Side-chain changes in a minibinder against a nitrophenol monooxygenase reductase

The starting design was a 64-residue minibinder modelled against the reductase component of 4-nitrophenol 4-monooxygenase/4-nitrocatechol 2-monooxygenase from Hyphomicrobiales.

Target sequence: MPPDALKSAFAQIPTSVAVVTTGSGSERYGATVGTLTALSLGPPMLMFAMKQTSSLLQRLEVGRPVGINVLAAHQHDIARRFATPGIDRFGDTRWWEEHALPRIDETLLWIAARVRDQLPLGDHMLVTAIIEHTQTEDLAPLVFWRRGFSAISNDRGV

Starting design: DDDEDFFENASPEARRLWRKYSKTPRARRFVERWLRENPDKLFDDDFEPIPDPEFWEAFIEAFQ

The binder's third helix faced a charged stretch of the target, with Arg28, Glu32 and Arg36 forming salt bridges to target Asp92, Arg81 and Asp77, respectively. The following loop set Phe43 and Phe47 against target Phe144 and Phe149, while binder Phe6, Trp18 and Lys23 lay along the target's Pro85–Ile87 loop.

All structures and binding effects described here were computed, and confirming them would take experiments. Each design was built from and compared with the best one so far, termed the template.

(1) Phe6→Ala + Arg28→Leu was predicted to bind more loosely than the template. Phe6, in the first helix, had rested on target Pro85, and Arg28 had lain against target Gly91 while pairing with Asp92. The variant could not be placed reliably, so the loss of the ring, the charge or both may have been responsible.

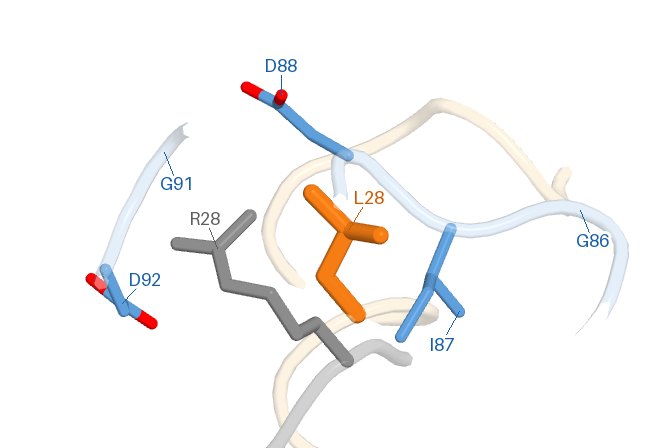
Arg28→Leu near target Asp88, Gly91 and Asp92, with the old side chain in gray, the new one in orange and target residues in blue. Dashes in these pictures mark polar contacts in a single prediction; the text goes by what most predictions agree on, which may be fewer bonds.

(2) With the template as the baseline, Arg28→Tyr + Arg29→Met + Phe43→Met + Pro49→Glu lowered the computed affinity. Arg29 had only grazed target Asp92, but Phe43 had contacted target Arg80, Phe144 and Phe149, and loop residue Pro49 had met target Ala83 and Pro85. No dependable arrangement emerged to distinguish disturbed packing from the removal of Arg28's salt bridge.

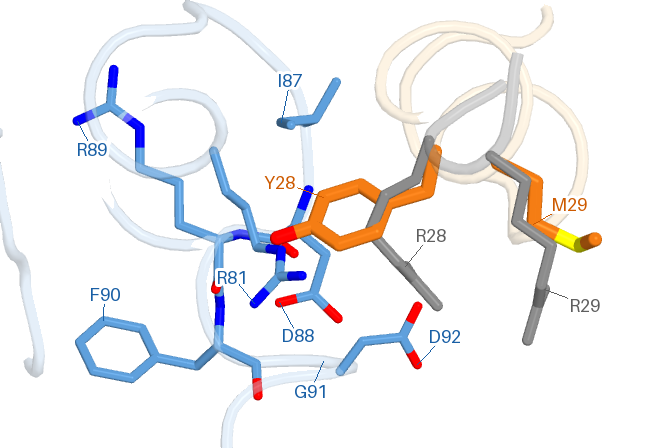
Arg28→Tyr + Arg29→Met, overlaid on the template's pose, near target Arg81, Asp88 and Asp92.

(3) In models of the complex, Asp2→Thr + Phe47→Ala bound less favorably than the template. Asp2, in the N-terminal loop, had hydrogen-bonded to the backbone of target Ser55. Phe47 had occupied a largely nonpolar site comprising target Val17, Thr32, Val33, Gly34, Ala83, Phe144 and Phe149. Alanine would plausibly leave this site underfilled, although neither change was isolated and the variant's placement was uncertain.

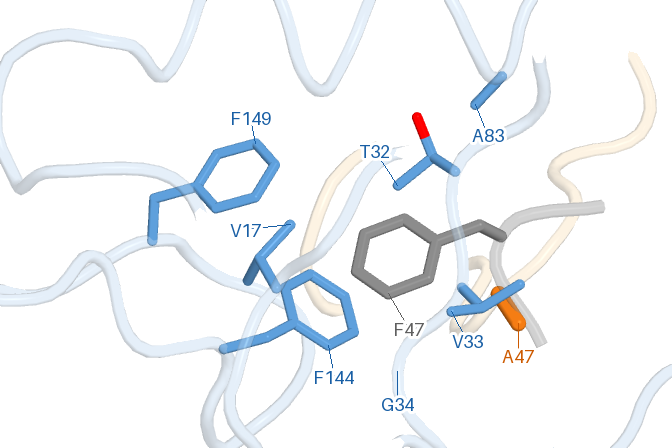
Phe47→Ala, overlaid on the template's pose, among target Val17, Thr32, Phe144 and Phe149.

(4) The predicted effect of Ser22→Gly + Phe43→Leu was to reduce binding relative to the template. Loop residue Ser22 had only brushed target Gly86 and Ile87. Glycine may have loosened that loop, or leucine may have matched the target's aromatic patch less well than Phe43 did; the model was too uncertain to tell.

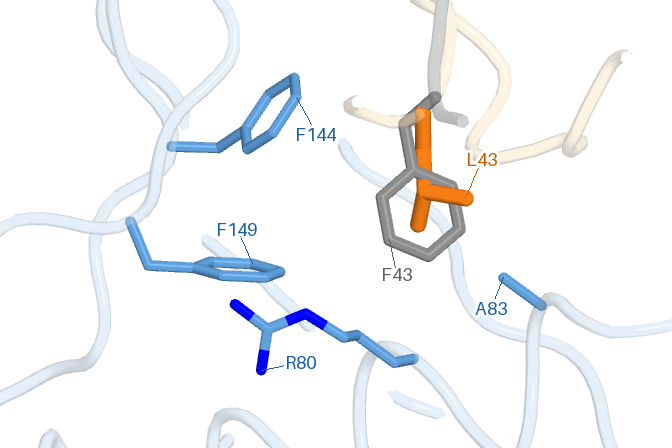
Phe43→Leu beside target Arg80, Ala83, Phe144 and Phe149.

(5) Once Asp2→Tyr + Ser22→Met + Lys23→Tyr + Glu32→Met was introduced, the design became a weaker predicted binder. Asp2 and Lys23 had hydrogen-bonded to the target backbone at Ser55 and Gly86, and Glu32 had paired with target Arg81. Uncharged replacements probably sacrificed some of these polar links, though no clear binding mode was found.

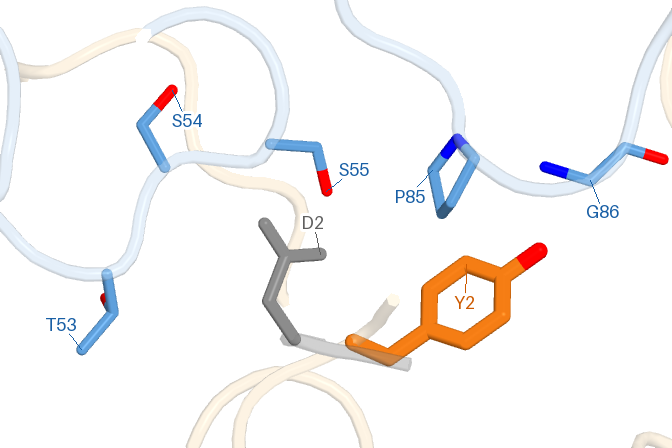
Asp2→Tyr near target Thr53, Ser54 and Ser55.

(6) Calculations indicated that Arg29→Ala + Leu35→Lys + Arg36→Val + Asp46→Leu disfavored complex formation relative to the template. Leu35, in the third helix, had leaned on target Arg80, which might repel a lysine. Valine could not reproduce Arg36's salt bridge, nor leucine the side-chain polarity of loop residue Asp46, which had hydrogen-bonded to target His124. The new contacts were unresolved, and the starting design remained the template.

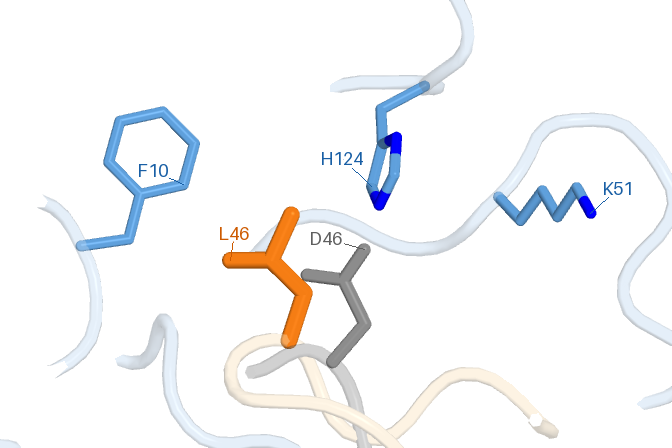
Asp46→Leu near target Phe10, Lys51 and His124.

(7) Asp2→Glu + Asp5→Arg + Asp44→Asn + Pro49→Phe was predicted to bind far more tightly than the template. Glu2 kept the hydrogen bond to the backbone of target Ser55 and also bonded to its side chain. Phe49 rested on target Thr84 and formed a main-chain hydrogen bond with target Ala83, plausibly through the amide hydrogen that proline lacks. Arg5, in the first helix, scarcely reached target Thr53, and loop residue Asn44 had no persistent partner. Binder Asp46 and Glu48 lost their contacts with target His124 and Lys51. No single change could be credited, and all were carried into the new template.

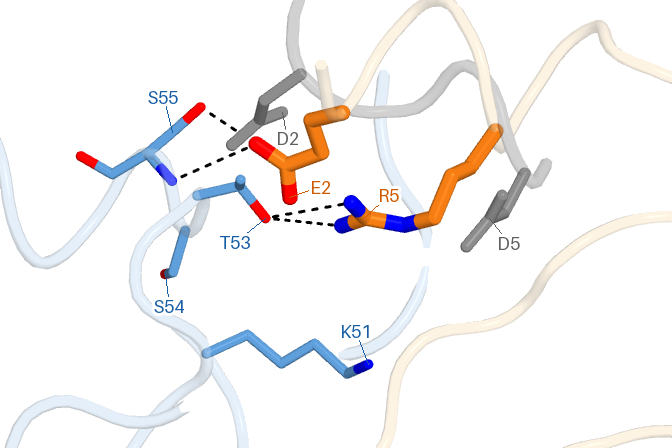
Asp2→Glu + Asp5→Arg near target Lys51, Thr53 and Ser55.

(8) Against this template, Arg28→Lys + Val31→Lys + Glu32→Val + Leu35→Phe sharply lowered the computed affinity. All lay in the third helix. Arg28 had engaged target Asp92 and the backbone of Asp88, while Val31, Glu32 and Leu35 had met target Thr84, Arg81 and Arg80, respectively. The helix's greater positive charge may have suited those arginines poorly, but no trustworthy complex was obtained.

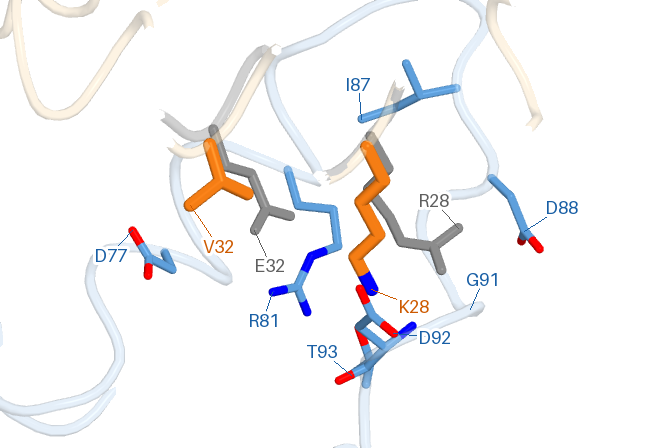
Arg28→Lys + Glu32→Val, overlaid on the template's pose, near target Arg81, Asp88 and Asp92.

(9) In the modelled complex, Lys23→His bound less favorably than the template. The loop lysine had lain against target Gly86 and hydrogen-bonded to its backbone, whereas histidine only skimmed target Gly86 and Asp88. This lone change suggested that a long, flexible donor was needed to reach that backbone.

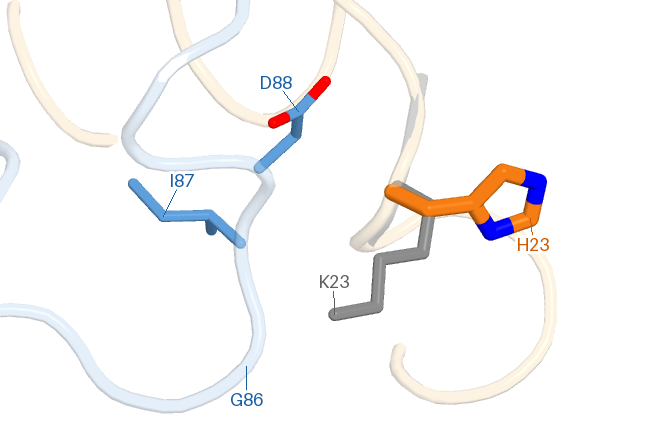
Lys23→His beside target Gly86, Ile87 and Asp88.

(10) Glu32→Asp did essentially nothing to predicted binding. The shorter acid preserved the salt bridge with target Arg81 but exchanged one like-charged neighbor, target Asp77, for another, Asp92. Binder Arg28 lost both an unfavorable approach to target Arg81 and its packing against Asp92, and binder Arg36 left target Arg80. These effects may have cancelled, and the template was kept.

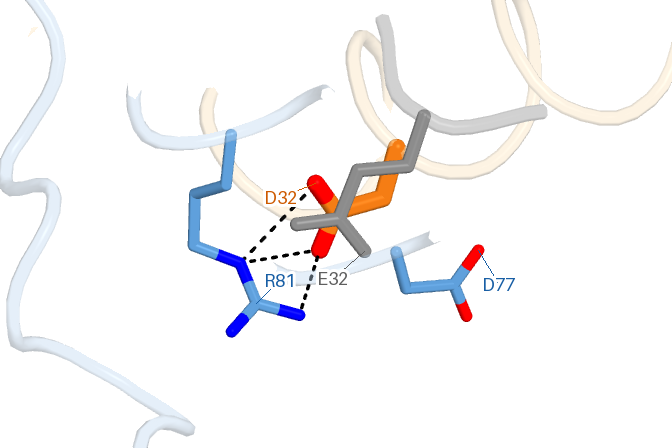
Glu32→Asp near target Asp77 and Arg81.

(11) With Phe47→Ile in place, the design became a tighter predicted binder. Isoleucine retained contact with target Thr32, Gly34, Phe144 and Phe149, giving up Val33. Nearby, binder Asp45 gained a salt bridge with target Arg147 and Asp46 recovered its hydrogen bond to target His124. A smaller but still substantial hydrophobic side chain may have let the loop settle more favorably. This design became the template.

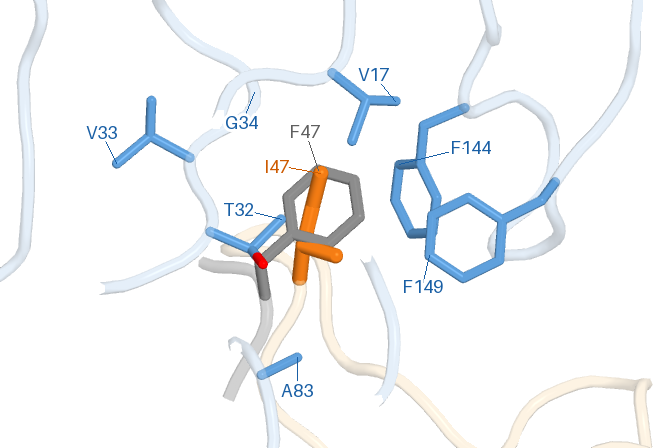
Phe47→Ile among target Thr32, Val33, Gly34, Phe144 and Phe149.

(12) Calculations indicated that Asp1→Ser + Phe6→Thr + Trp18→Ile + Arg28→Tyr strongly disfavored complex formation. The terminal Asp1 had touched target Thr53, Phe6 had covered target Pro85, and Trp18, in the second helix, had spanned target Thr84 and Ile87. Arg28 had paired with both target Asp88 and Asp92, which neutral tyrosine could not do. Without a credible placement, the cost could not be divided between packing and charge.

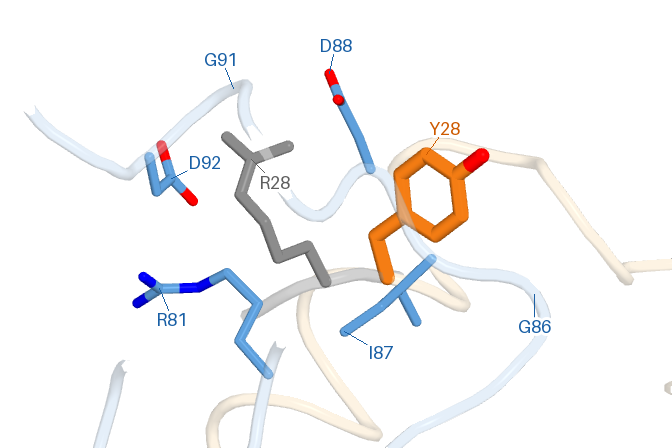
Arg28→Tyr near target Arg81, Asp88, Gly91 and Asp92.

(13) Glu2→Asp + Phe6→Val + Trp18→Phe + Asn44→Asp was predicted to bind far more loosely than the template. Asp2 lost the hydrogen bonds to target Ser55, and Phe18 met target Gly86 instead of Thr84 and Ile87, although Val6 still touched target Pro85. Asp44 formed a salt bridge with target Arg147 while binder Asp45 lost its own. The shorter side chains may together have cost reach, with little gained from the added acid.

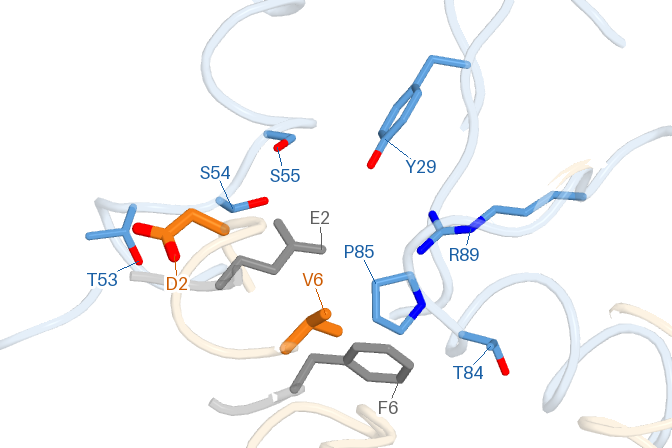
Glu2→Asp + Phe6→Val near target Thr53, Ser55 and Pro85.

(14) Relative to the template, Phe6→Ile + Arg28→Gln + Glu32→Tyr + Ile47→Tyr greatly lowered the computed affinity. The changes removed the charges that had paired with target Asp88, Asp92 and Arg81, along with the ring over target Pro85. Tyrosine's hydroxyl might also have been awkward in Ile47's largely nonpolar site, but the bound geometry remained undetermined.

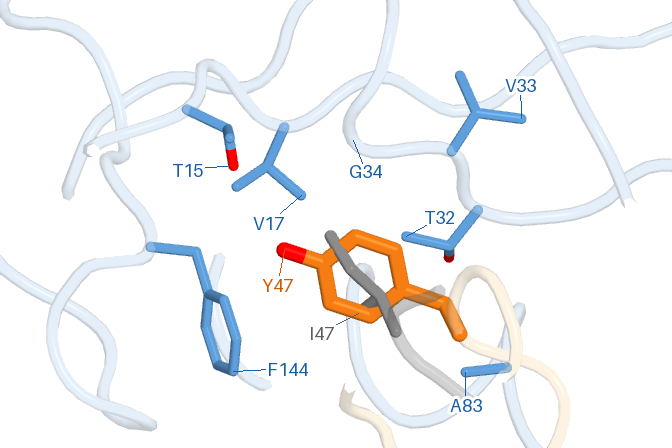
Ile47→Tyr among target Thr15, Val17, Thr32 and Phe144.

(15) In models of the complex, Arg5→Glu + Glu32→Asp bound more favorably than the template. Arg5 had lain against target Lys51 and hydrogen-bonded to Thr53. Glu5 hardly reached that lysine, but binder Glu48 gained a salt bridge to it, and Asp32 held the bridge to target Arg81. Since Glu32→Asp had been neutral on an earlier template, removing a positive charge beside Lys51 was a plausible, though unisolated, explanation. Both changes were carried forward.

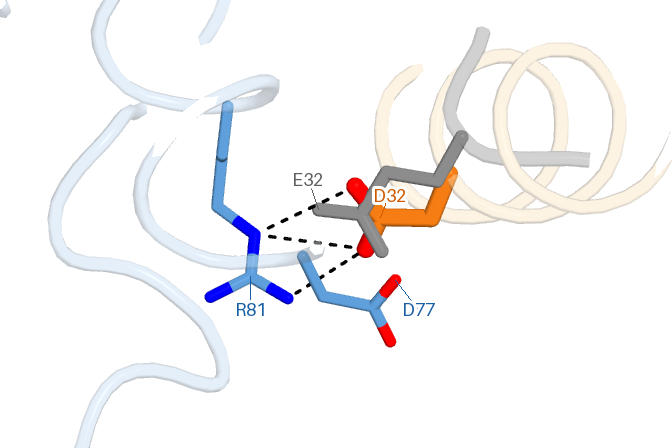
Glu32→Asp beside target Asp77 and Arg81.

(16) Phe49→Tyr had essentially no effect on predicted binding. Tyrosine kept both the main-chain hydrogen bond with target Ala83 and the contact with Thr84, suggesting that its hydroxyl mattered little. The binder's N-terminus gained contacts while Trp18 and Arg28 lost some packing. The template was retained.

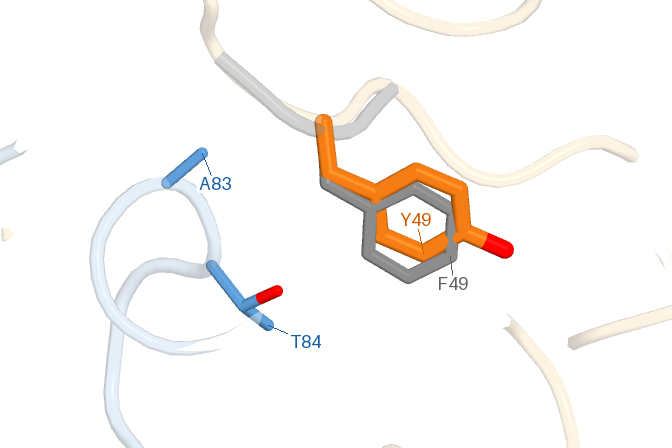
Phe49→Tyr beside target Ala83 and Thr84.

(17) Once Phe6→Tyr + Ser22→Tyr + Arg36→Asn + Lys41→Arg was introduced, the design became a much weaker predicted binder. Tyr22 rested on target Gly86, but the hydrogen bonds from Ser22 and Lys23 to that backbone disappeared, perhaps through crowding. Asn36 lost the salt bridge to target Asp77. Tyr6 still met target Pro85, and loop residue Arg41 remained marginal to target Arg147, so the lost polar links seemed the likelier causes.

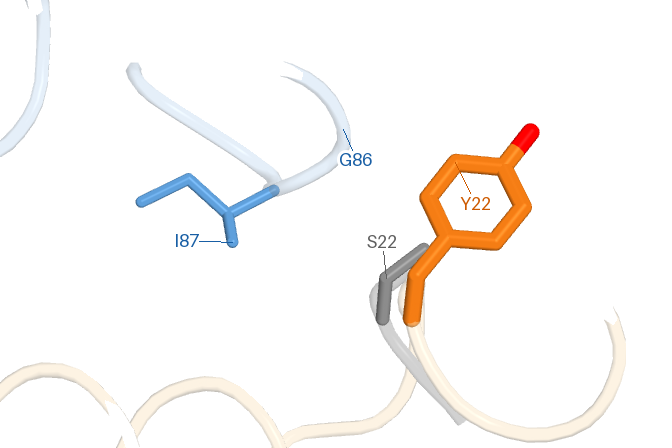
Ser22→Tyr beside target Gly86 and Ile87.

Design 15 was the best overall, with a confidently modelled interface and far stronger predicted binding than the starting design. It differed from the start by Asp2→Glu + Asp5→Glu + Glu32→Asp + Asp44→Asn + Phe47→Ile + Pro49→Phe.

Final design: DEDEEFFENASPEARRLWRKYSKTPRARRFVDRWLRENPDKLFNDDIEFIPDPEFWEAFIEAFQ

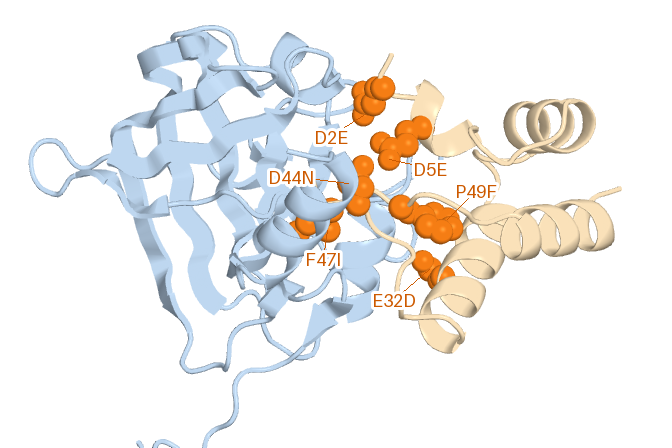
The final complex, with the target in pale blue, the binder in pale orange and side chains that differ from the start as orange spheres.

The predictions favored a binder that covered target Phe144 and Phe149 with hydrophobic side chains, here Phe43 and Ile47, with isoleucine preferred over phenylalanine at 47. Around them, binder Asp45, Asp46 and Glu48 complemented target Arg147, His124 and Lys51. Along target Ala83–Ile87, the favored designs used Phe6 and Trp18 for packing, Ser22 and Lys23 for hydrogen bonds, and either phenylalanine or tyrosine at 49 with its backbone bonded to the target's. Binder Glu2 reached target Ser55. In the third helix, they placed Arg28 against target Asp88 and Asp92, either acid at 32 against Arg81, Leu35 against Arg80, and Arg36 against Asp77.

The clearest change to avoid was histidine at binder position 23. The predictions also went against designs that replaced Arg28, Arg36 or Phe43, shrank Phe6 or Trp18, removed the acid at 32, or put alanine or tyrosine at 47, although each of these was examined only alongside other changes.